The target is a 2Fe-2S iron-sulfur cluster binding domain-containing protein from Streptomyces. Its binding site combines an acidic helical stretch (E66, A67, D69, D70, V71, Y73, G74) with loop residues Q39, C40, A44, Q45, C46, T75, A76, R79 and V107.

Target sequence: MAKITYKHPDGTETVLEVTAPNTVMRGAKLNNVEGIVAQCGGSAQCGTCHVYIDEGNTLPLPEMHEAEDDVLYGTAAERRPTSRLSCQLPVSEAIDGLIVHLPTTQV

Starting binder: SREMIIEMLRAYIRTLRMVIERARRLIREKRRRGEADEREERRIRRAIRSHIIRLRIYERLLRIVLNQ

The binder is a 68-residue miniprotein that meets the site with two helices. Each candidate carries one new binder mutation and is compared with the incumbent, the best design so far. Nothing here was made or assayed; all structures and binding effects are computed.

## Candidate 1: L16R

L16, in the binder's first helix, grazes target Q45. We would expect the L16R variant to bind on par with the incumbent. The longer arginine rests against Q45, apparently to little benefit, and is not retained.

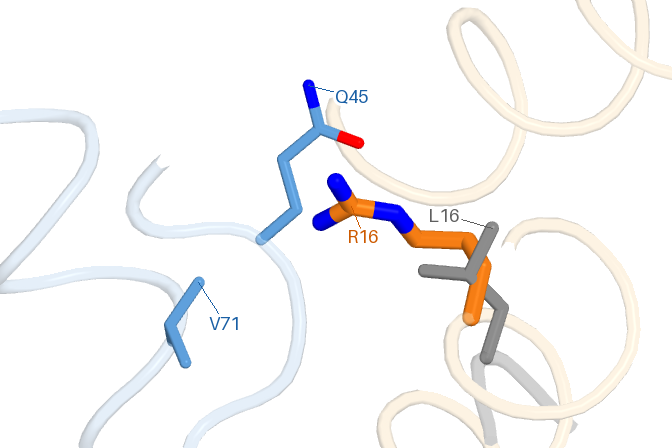
L16R near Q45 and V71, with the old side chain in gray, the new one in orange and target residues in blue. These views use one predicted model apiece and draw its polar contacts as dashes; the discussion ignores those that don't recur across predictions.

## Candidate 2: R54N

R54, in the second helix, lies against target Q45. With R54N, predicted binding persists essentially unchanged. Asparagine makes no stable contact, while binder M18 picks up target V107. The arginine contact seems dispensable in this design, but the incumbent stays.

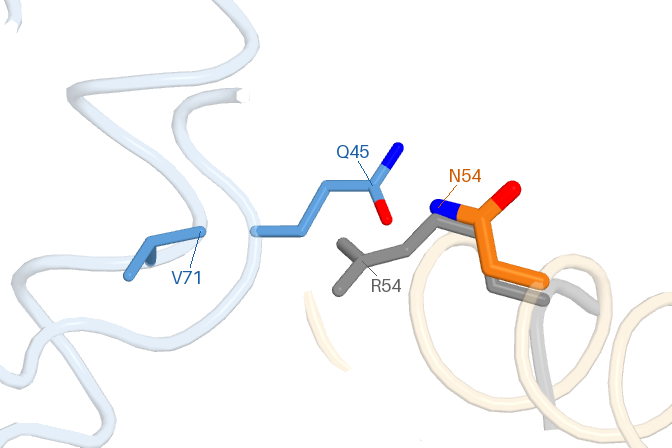
R54N with target Q45 and V71.

## Candidate 3: R22I

R22, in the first helix, contacts target G74 and A76. If the binder acquires R22I, the complex is predicted to be less stable. No reliable pose emerges, so the cause is uncertain; a short, branched side chain may lack the reach and polarity this helix-to-loop junction needs.

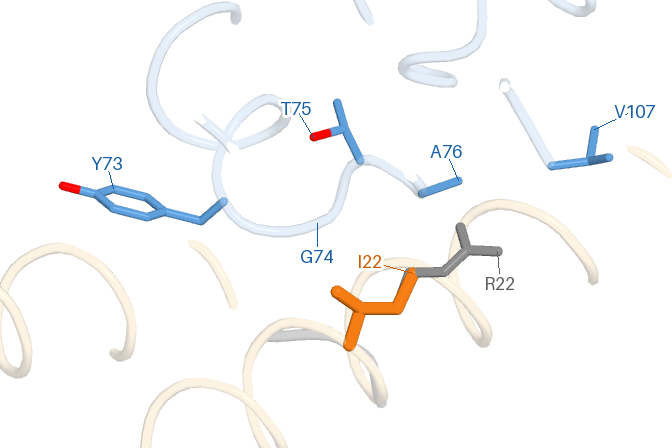
R22I overlaid on the earlier design's pose, near target G74, T75 and A76.

## Candidate 4: V19M

V19, in the first helix, only brushes target C46 and G74. The V19M variant's modelled grip is far tighter than before. Methionine nestles against C46, V71 and G74, probably filling space that valine leaves empty. Binder Y12 gains target Q39, L26 gains Y73, and R22 shifts its packing from G74 to T75, while H51 loses V71. This candidate becomes the incumbent.

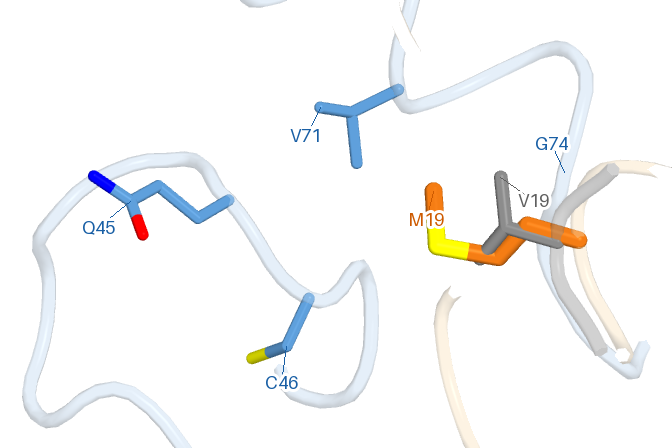
V19M with target C46, V71 and G74.

## Candidate 5: R46Y

Binder R46, in the second helix, lies along target E66 and forms salt bridges with E66, D69 and D70. Introducing R46Y weakens predicted binding. Tyrosine still contacts E66 and hydrogen-bonds to it, but a neutral ring is probably a poor substitute for positive charge amid these carboxylates. A new bridge from binder R43 to D70 does not appear to compensate.

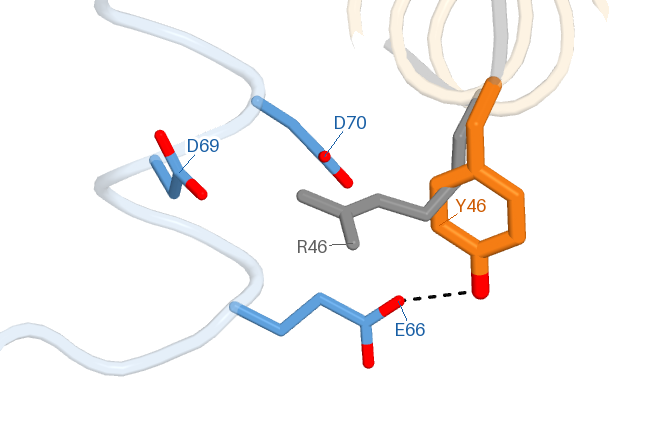
R46Y with target E66, D69 and D70.

## Candidate 6: A47N

A47, in the second helix, sits against target D70 and Y73. After A47N, the binder is expected to hold on far more loosely than the incumbent. The variant has no dependable pose. The helices may approach too closely here to admit a larger, polar side chain.

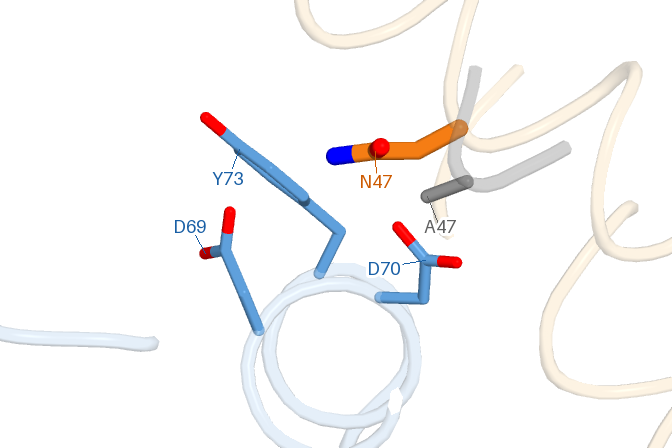
A47N with target D69, D70 and Y73.

## Candidate 7: M19F

The incumbent's M19 contacts target C46, V71 and G74. For M19F, we would expect much weaker binding. Phenylalanine keeps V71 and G74 but trades C46 for D70. Binder A11 and Y12 lose target Q39, with Y12 reaching Q45 and C46 instead, and L26 loses Y73. The rigid ring likely disturbs the seating of the first helix.

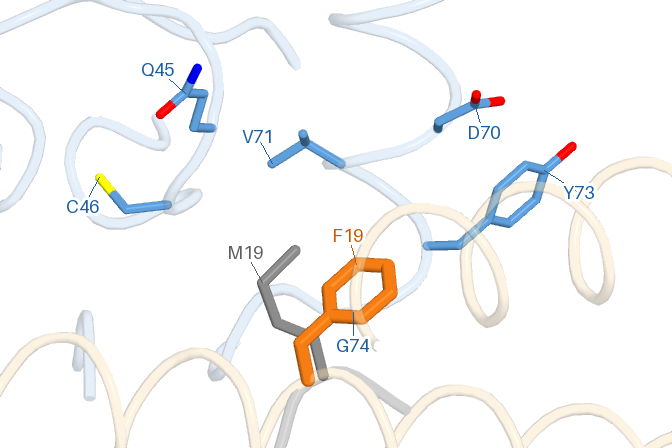
M19F with target C46, D70, V71 and G74.

## Candidate 8: H51D

H51, in the second helix, rests on target D70 and hydrogen-bonds to its backbone. With H51D, binding probably deteriorates sharply. No trustworthy pose is obtained, though repulsion between the new carboxylate and D70 is a plausible cause, along with loss of the ring.

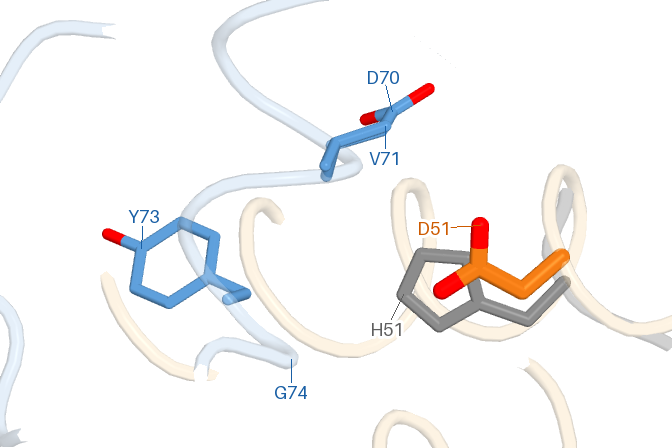
H51D overlaid on the earlier design's pose, near target D70, V71 and G74.

## Candidate 9: M19I

M19I alters the methionine lying against target C46, V71 and G74. The resulting complex is predicted to be less stable. Isoleucine retains C46 and G74 but misses V71, and binder R22 loses T75 and its hydrogen bond to the G74 backbone. Like valine, this β-branched residue seems too short to span the patch.

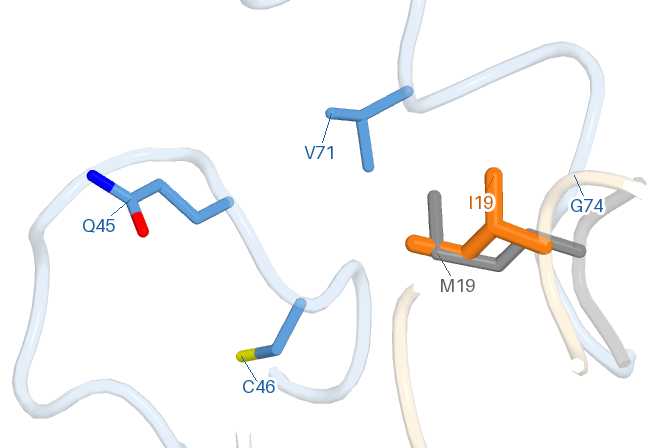
M19I with target C46, V71 and G74.

## Candidate 10: R22F

In the incumbent, R22 hydrogen-bonds to the backbone of target G74 and contacts T75 and A76. The R22F variant's computed grip is far looser. Its pose is too uncertain to interpret, but neither phenylalanine nor the earlier isoleucine has a hydrogen-bond donor in its side chain, suggesting that this position needs a flexible residue with a polar tip.

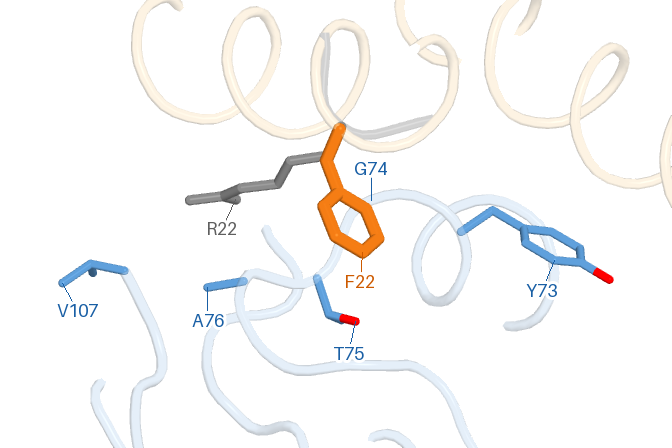
R22F overlaid on the earlier design's pose, near target G74, T75 and A76.

## Candidate 11: H51F

H51F replaces the histidine that contacts target D70 and bonds to its backbone. Predicted binding improves. Phenylalanine gives up the hydrogen bond but covers D70, V71 and G74, adjoining the surface occupied by binder M19. The broader nonpolar contact probably outweighs the lost bond. The V19M/H51F design becomes the incumbent.

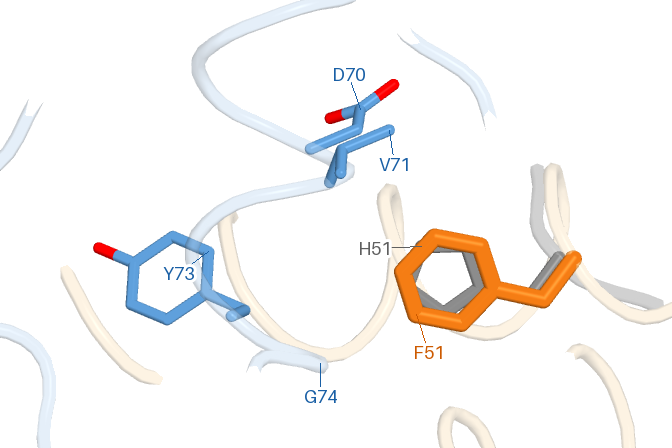
H51F with target D70, V71 and G74.

## Candidate 12: R43A

R43, in the second helix, forms a salt bridge with target D69 and leans on Y73, close to the like-charged R79. After R43A, the binder is predicted to hold on more loosely. Alanine still touches Y73, but the bridge is gone, and binder L26 and E40 lose Y73. These losses apparently exceed any relief from repulsion by R79.

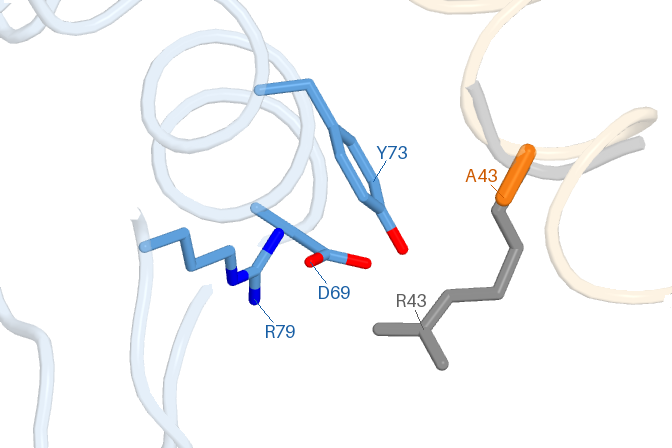
R43A with target D69, Y73 and R79.

## Candidate 13: A11L

A11, in the first helix, hydrogen-bonds through its backbone to target Q39. We would expect A11L to bind about as well as the incumbent. Leucine lies against Q39, while the hydrogen bond and binder Y12's contact with Q39 disappear. The exchange appears even, and alanine is kept.

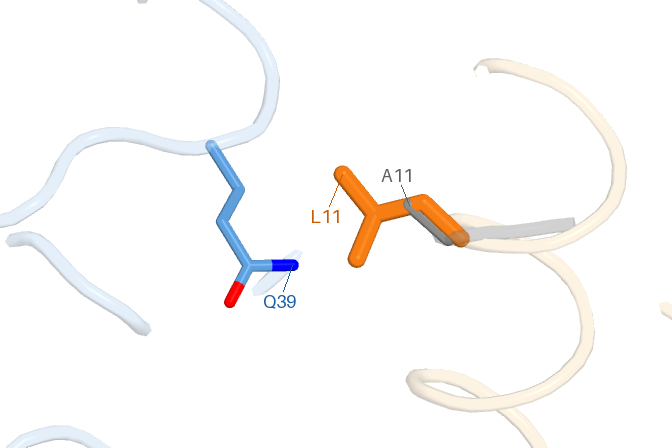
A11L with target Q39.

## Candidate 14: L9N

L9, in the first helix, has no persistent contact with the target. With L9N, binding probably stays much the same. Asparagine also remains clear of the target, although binder Y12 moves from Q39 and C40 to Q45 and C46. This loop seems to accept more than one tyrosine placement. The mutation is not carried forward.

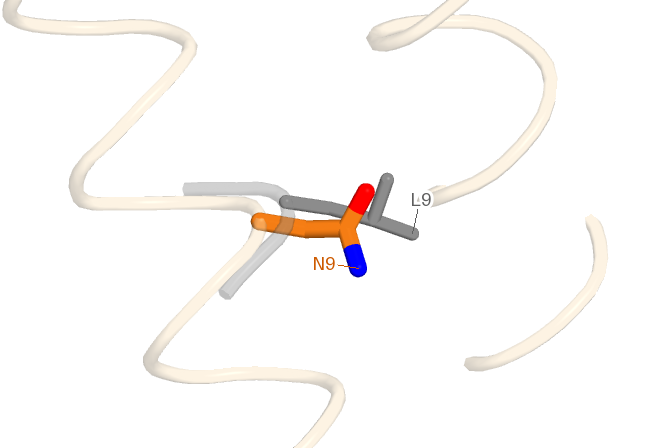
L9N, with no target residue close enough to be drawn.

## Candidate 15: A47Q

A47Q changes the alanine facing target D70 and Y73. The complex is predicted to be far less stable. As with asparagine, no credible pose results. Glutamine's extra flexibility does not help, consistent with a shortage of room, although an effect of polarity cannot be excluded.

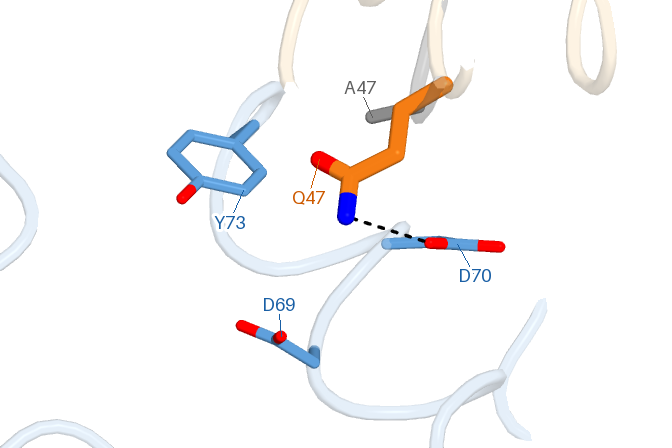
A47Q with target D69, D70 and Y73.

## Candidate 16: M19F

M19F is now made alongside F51, with the methionine still contacting target C46, V71 and G74. The variant's modelled grip is looser than the incumbent's. This time the ring keeps those contacts and adds Q45, yet binder A11 and Y12 again lose Q39, and Y12 also loses C40. In both backgrounds, the ring seems to fit at the expense of the rest of the helix.

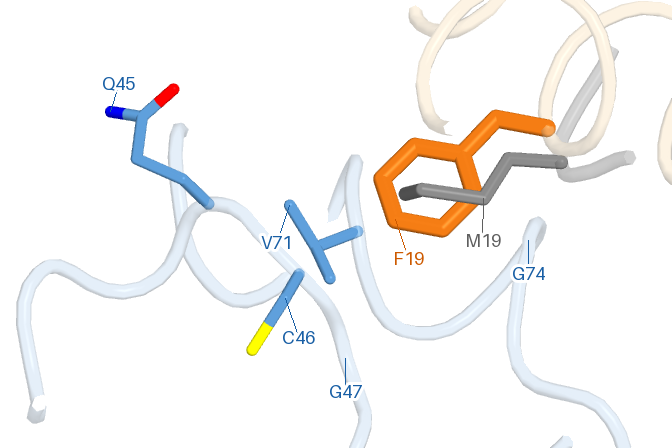
M19F with target Q45, C46, V71 and G74.

## Candidate 17: R54K

R54 now only skims target A44, Q45, A67 and V71. Introducing R54K leaves predicted binding essentially unchanged. Lysine makes similarly faint contact with A44, Q45 and V71, as might be expected of another long, positive side chain. Arginine is kept.

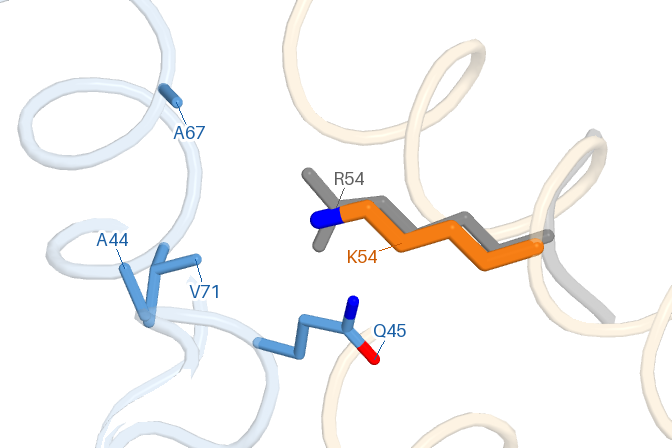
R54K with target A44, Q45, A67 and V71.

## Candidate 18: R54T

R54T replaces the same arginine, with its light contacts to target A44, Q45, A67 and V71. The binder is then expected to hold on far more loosely. Threonine makes no lasting contact, and binder A11 and Y12 lose Q39. The contacts do not explain so large an effect, since asparagine also lost touch with the target, at no evident cost, in the starting design. Threonine's low helix propensity or the changed background may contribute.

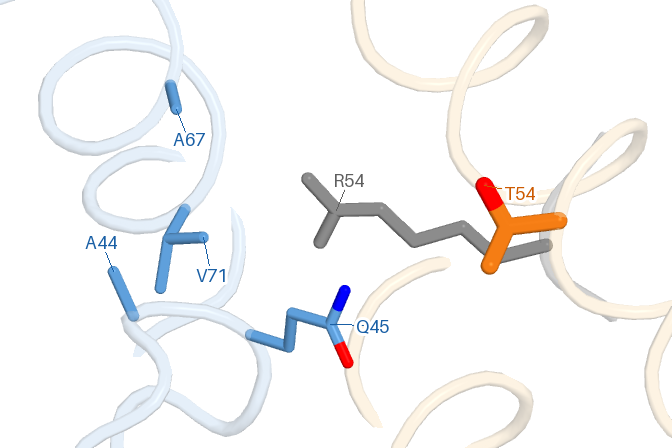
R54T with target A44, Q45, A67 and V71.

## Final design and target preferences

The best design is candidate 11, carrying V19M/H51F. It is predicted to bind far better than the starting binder, and its interface is modelled with confidence.

Final binder: SREMIIEMLRAYIRTLRMMIERARRLIREKRRRGEADEREERRIRRAIRSFIIRLRIYERLLRIVLNQ

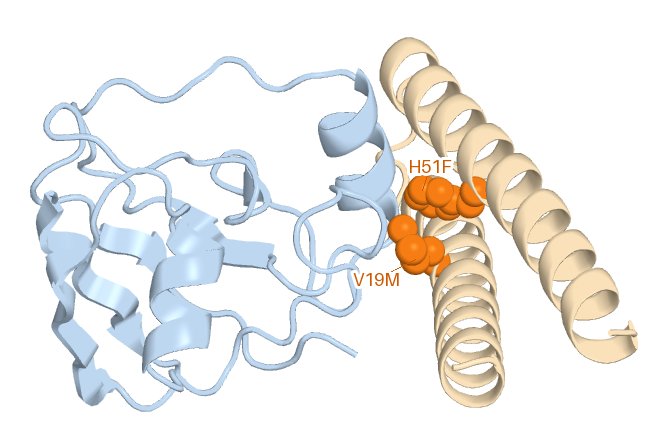
The final complex, with the target in pale blue, the binder in pale orange and the V19M/H51F side chains as orange spheres.

The predictions favor nonpolar coverage of target C46, V71 and G74. Binder position 19 does best with long, flexible methionine, ahead of valine, isoleucine or phenylalanine, while position 51 prefers phenylalanine to histidine. Around this core, they favor arginines at 43 and 46 facing the target's acidic E66, D69 and D70, arginine at 22 reaching the G74 backbone, and a small alanine at 47.

Binder L26, E40 and I44 also contact target Y73, and Y12, T15 and Y58 engage the loop from Q39 to C46, though none of these is tested by mutation. Positions 9, 11 and 16 tolerate the substitutions tried. The predictions argue against negative charge at 51, larger amide side chains at 47, hydrophobic replacements at 22, loss of positive charge at 43 or 46, and threonine at 54.